Substitutions in a minibinder against a bacterial prolyl isomerase

The target was a bacterial peptidyl-prolyl cis-trans isomerase.

Target sequence: MDNPMVLLETPEGEILIELFPDKAPKTVENFLQYVDSEFYDGTLFHRVIKGFMIQTGGVTFSMEEKETRDPIENEAGNGLKNTEGTVAMGRLPDPHSATSQFFINVADNPDLDHTGEEDENFGYCVFGEVIDGMDVAVKISKSKTKSYQGFDDVPVDPVSVITARRFE

Starting binder sequence: MSEKERLIEEVRRMIDEAREMANEIVERGGPNRRVAERILEYLNYANGRPPEMSEERLRIKARDLERLAEFLEELREEDQ

All structures and effects here were computed rather than measured, with each outcome drawn from a comparison of predicted interfaces.

The first mutant made K61R and D64E in the binder's third helix, where K61 formed a salt bridge with target E38 and D64 with target K66. The pair was predicted to boost binding and became the running best. Binder E64 kept its bridge, while R61 only grazed target E38 and D41, and binder R57 lost a hydrogen bond to the target D36 backbone. These contacts did not explain the gain.

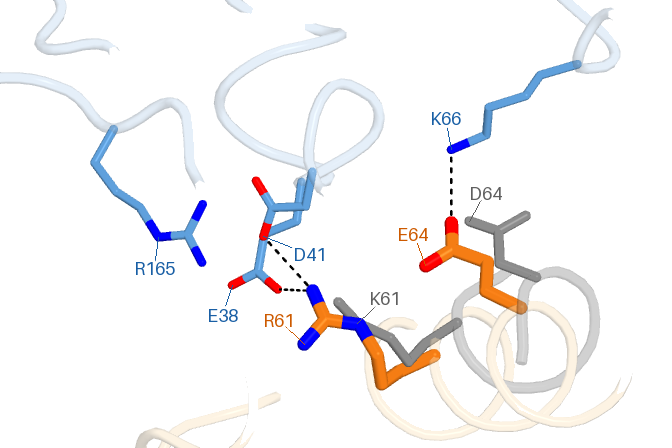
K61R and D64E near target E38, D41, K66 and R165, with old side chains gray, new ones orange and target residues blue. These views use one predicted model apiece and draw its polar contacts as dashes; the text counts only contacts that most of the models share.

Next came R34E and R67K. In helix 2, R34 lay against target D157 in a salt bridge; in helix 3, R67 brushed target E64. This mutant was computed to be strongly unfavorable and was dropped. K67 kept the faint contact, but E34 put a negative charge beside the target's aspartate, making repulsion a likely contributor.

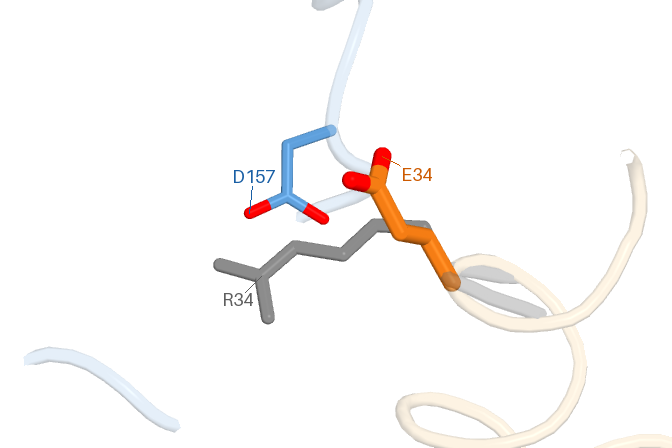
R34E beside target D157.

R38S and Y42R both changed helix 2. R38 bridged to target E12 and D157, rested on target P158 and hydrogen-bonded to its backbone, while Y42 covered target D41, G42, F61 and I162. Predicted binding diminished sharply, and the running best stood. The mutant could not be placed reliably on the target. Losing the aromatic ring may have mattered, though neither substitution was tested alone.

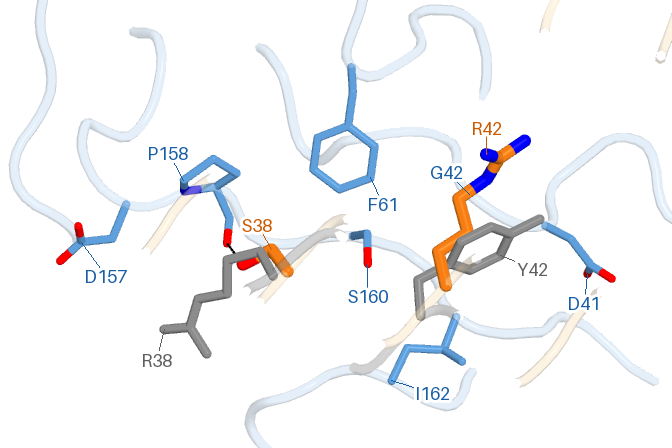
Y42R and R38S with target D41, G42, F61, D157, P158, S160 and I162.

M53K replaced a loop residue that skimmed target E38, and R57K a helix 3 residue that packed and paired with the same glutamate. Together they were computed to be unfavorable and were not kept. K57 hydrogen-bonded to the target D36 backbone. K53 bridged to target E38 but also sat near target R165, whose like charge may have offset that attraction.

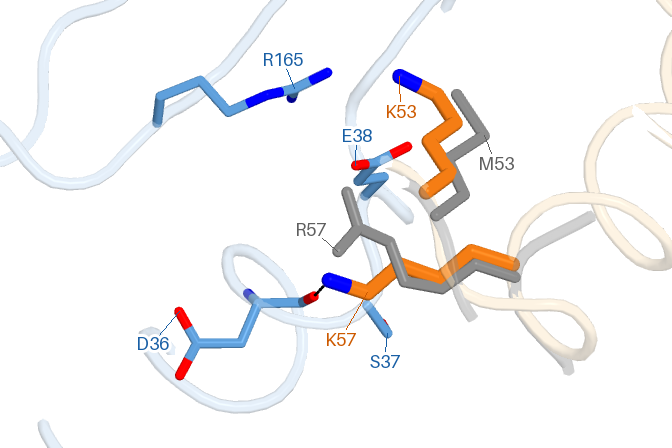
R57K and M53K with target D36, S37, E38 and R165.

V35T and R38A altered two residues resting on target P158, with R38 also holding its backbone hydrogen bond and bridges to target E12 and D157. The substitutions were predicted to boost binding, and both were carried forward. T35 and A38 stayed against the proline, binder E41 gained contact with target P11, and binder R57 regained its bond to target D36. A small residue at 38 perhaps let the helix settle better, outweighing the lost polar contacts.

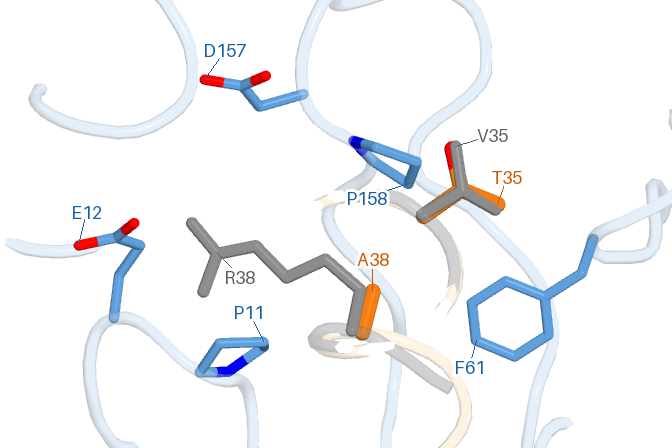
R38A and V35T among target P11, E12, F61, D157 and P158.

I8V in helix 1 and R33A in helix 2 replaced residues with no lasting hold on the target. Predicted binding was essentially unchanged, so the running best stayed. The new residues did not engage the target either, which probably explained the indifference.

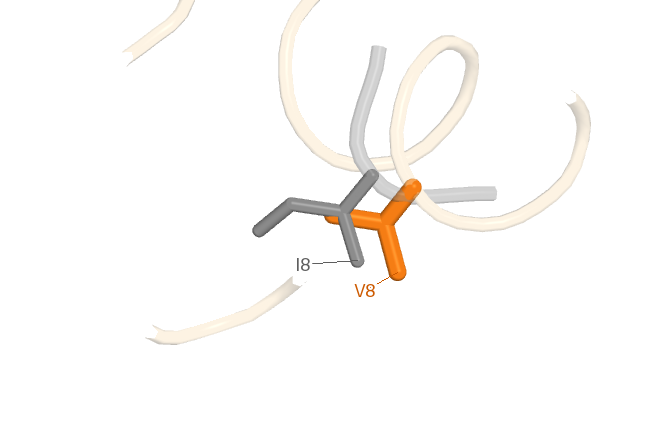
I8V, with no target residue near enough to draw.

Another mutant combined Y42F, Y45L, R61F and F71M. Y42 covered target D41, G42, F61 and I162; Y45 lay on target E9, I162 and T163, hydrogen-bonding to the glutamate. Binder R61 bridged to target E38 and D41, and F71 leaned on target F61 and S62. The set was computed to be highly unfavorable and was discarded. M71 kept its neighbors, but F42 lost target I162, L45 retained only that isoleucine, and the binder's new F61 had no stable partner. Binder R57 and L68 also lost contacts, so the damage may have had several sources.

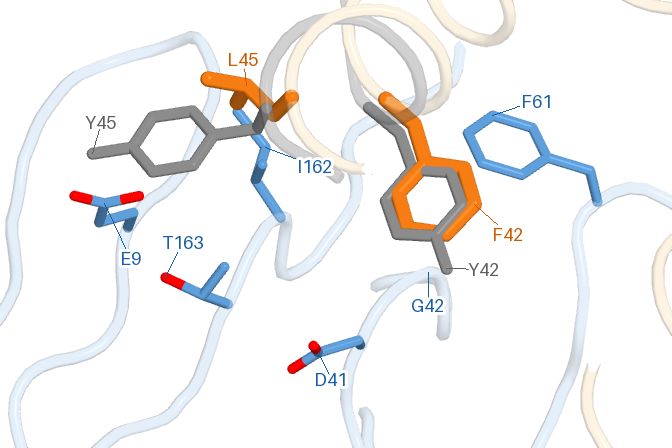
Y42F and Y45L with target E9, D41, G42, F61, I162 and T163.

R34A and F71I changed the arginine paired with target D157 and the ring lying on target F61 and S62. They were predicted to diminish binding greatly, leaving the running best in place. I71 kept both partners, whereas A34 scarcely reached target D157 and P158, and binder R57 lost its backbone hydrogen bond. Removing the positive charge beside the aspartate was a plausible cause.

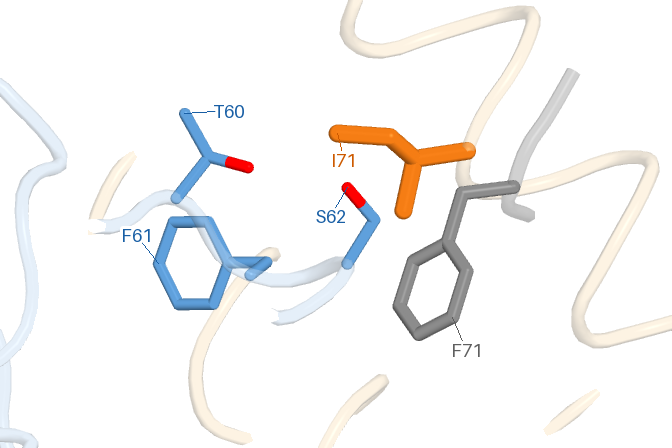
F71I with target T60, F61 and S62.

Y42M and Y45F exchanged the helix 2 tyrosines, which together spanned the target surface from F61 through I162 to E9. The computed effect was very unfavorable, and neither was retained. M42 held only target F61, while F45 lost target T163 and the hydrogen bond to target E9. Binder A38 gained contact with target F61 as binder L68 lost it. A flexible methionine probably could not cover the surface as a flat ring had.

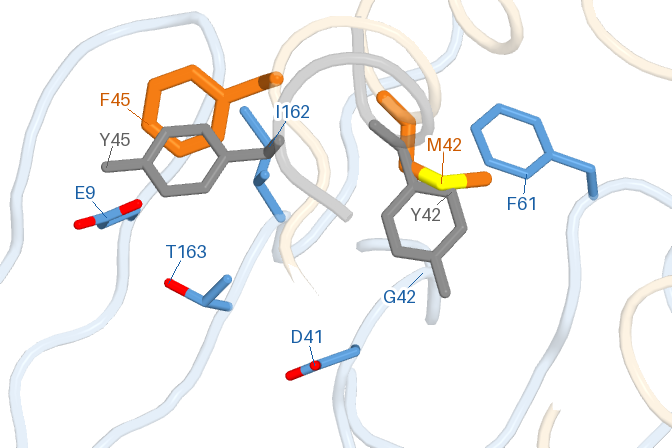
Y42M and Y45F against target E9, D41, G42, F61, I162 and T163.

R34L was then paired with L68F, replacing the partner of target D157 and a helix 3 leucine touching target F61. Binding was predicted to diminish steeply, and the mutant was set aside. F68 still met the target's ring, but L34 made only glancing contact with target D157 and P158. This again suggested a need for positive charge at 34, although the bulkier F68 could have contributed.

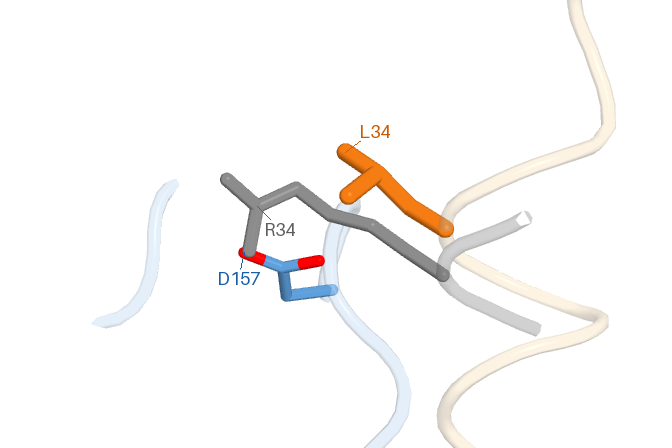
R34L beside target D157.

E41I, N47R, R57I and R63K arrived together. Binder E41 touched target P11 and I162, R57 rested on target S37 and bonded to the target D36 backbone, and N47 and R63 had no consistent partners. The combination was computed to be favorable and became the running best. I41 lay on target I162 and I57 on target S37, while R47 and K63 stayed unengaged. Binder M53 settled onto target E38, though binder R61 lost its bridge there and L68 left target F61. Nonpolar packing at 41 and 57 may have helped by avoiding the cost of stripping water from charged groups, but no single substitution could be credited.

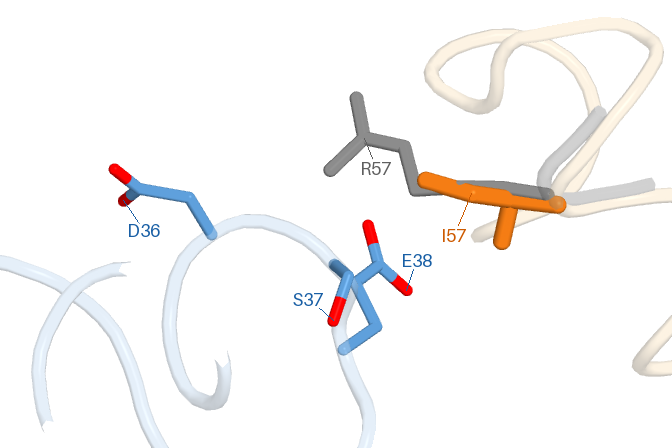
R57I with target D36, S37 and E38.

R34K and R49P changed two helix 2 arginines. R34 paired with target D157, and R49 bridged to target E38 while lying near target R165. A large unfavorable effect was computed, so the running best held. K34 hardly reached the aspartate, P49 made no persistent contact, and binder I41 came off target I162. Proline lacks the backbone hydrogen that a helix uses for bonding, so it may have distorted this stretch.

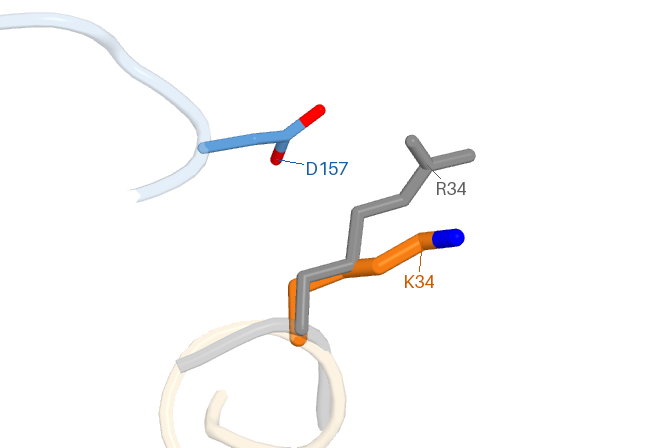
R34K beside target D157.

I39Y and Y45M replaced an isoleucine against target F61 and the tyrosine on target I162 and T163. The pair was predicted to diminish binding severely and was dropped. No dependable bound arrangement emerged, leaving no new contacts to inspect. Crowding of target F61 by the larger residue at 39 was one possibility.

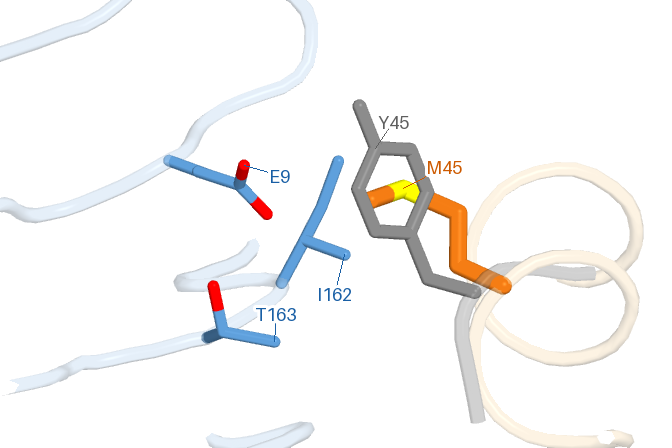
Y45M with target E9, I162 and T163.

R34K appeared again with Y45V, altering the residues that met target D157 and target I162 and T163, respectively. The result was computed to be about neutral, and the running best was unchanged. K34 lay against the aspartate without a salt bridge, V45 kept target I162, and binder L68 returned to target F61. Apparently neither the arginine nor this tyrosine was indispensable, which pointed toward R49P and I39Y in the preceding two mutants.

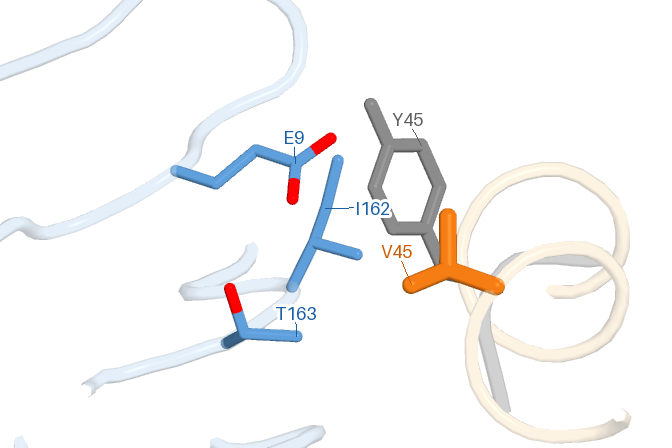
Y45V with target E9, I162 and T163.

I39H and R67K changed the isoleucine on target F61 and an arginine that by now packed against target E64 in a salt bridge. They were predicted to diminish binding substantially and were not adopted. H39 still touched the ring, but K67 only brushed target S62 and E64. Binder M53 also left target E38, and binder R61 approached the like-charged target K66. Either the polar histidine at a hydrophobic contact or the lost bridge could have been responsible.

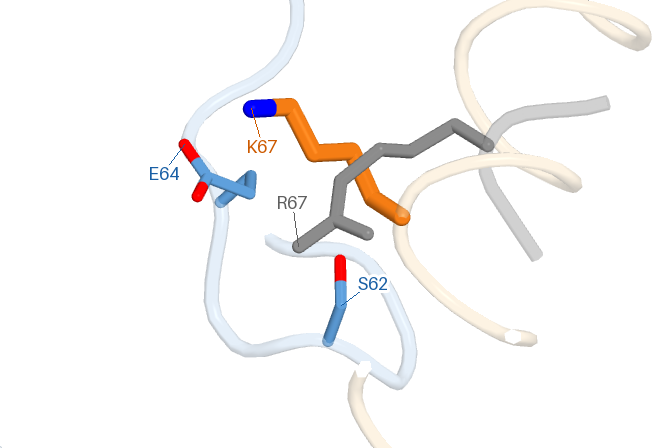
R67K with target S62 and E64.

The best design overall carried V35T, R38A, E41I, N47R, R57I, K61R, R63K and D64E. Together these were predicted to boost binding greatly over the start, with a confidently modelled interface.

Final binder sequence: MSEKERLIEEVRRMIDEAREMANEIVERGGPNRRTAEAILIYLNYARGRPPEMSEEILRIRAKELERLAEFLEELREEDQ

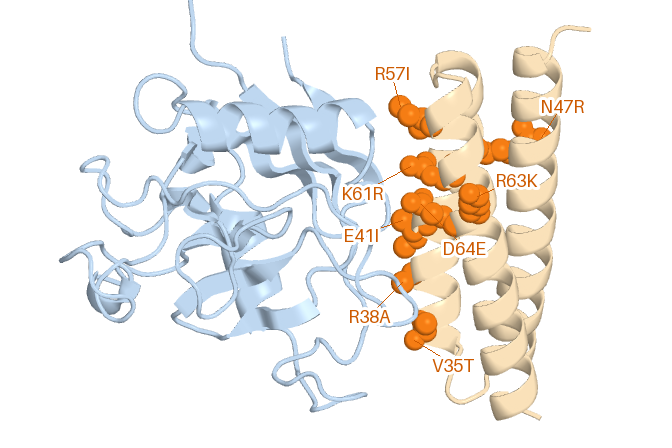
The final complex, with the target pale blue, the binder pale orange and side chains that differ from the start as orange spheres.

The predictions favored a largely nonpolar center on binder helices 2 and 3. I39, Y42 and F71 gathered around target F61, with the tyrosine also covering target D41 and G42. Small residues at 35 and 38 suited target P158, and isoleucines at 41 and 57 suited target I162 and S37. Position 45 could meet target I162 with tyrosine or valine. Around this center, the favored charges complemented the target's: a positive residue at 34 for target D157, R49 for target E38, binder E64 for target K66 and R67 for target E64.

Because substitutions always came in groups, the cautions are inferences. The predictions argued against a neutral or acidic residue at 34, tyrosine or histidine at 39, replacing Y42, proline at 49, and lysine at 67 or at 53 and 57 together. They also gave no reason to preserve every salt bridge, since the design improved when the arginine at 38 gave way to alanine alongside V35T.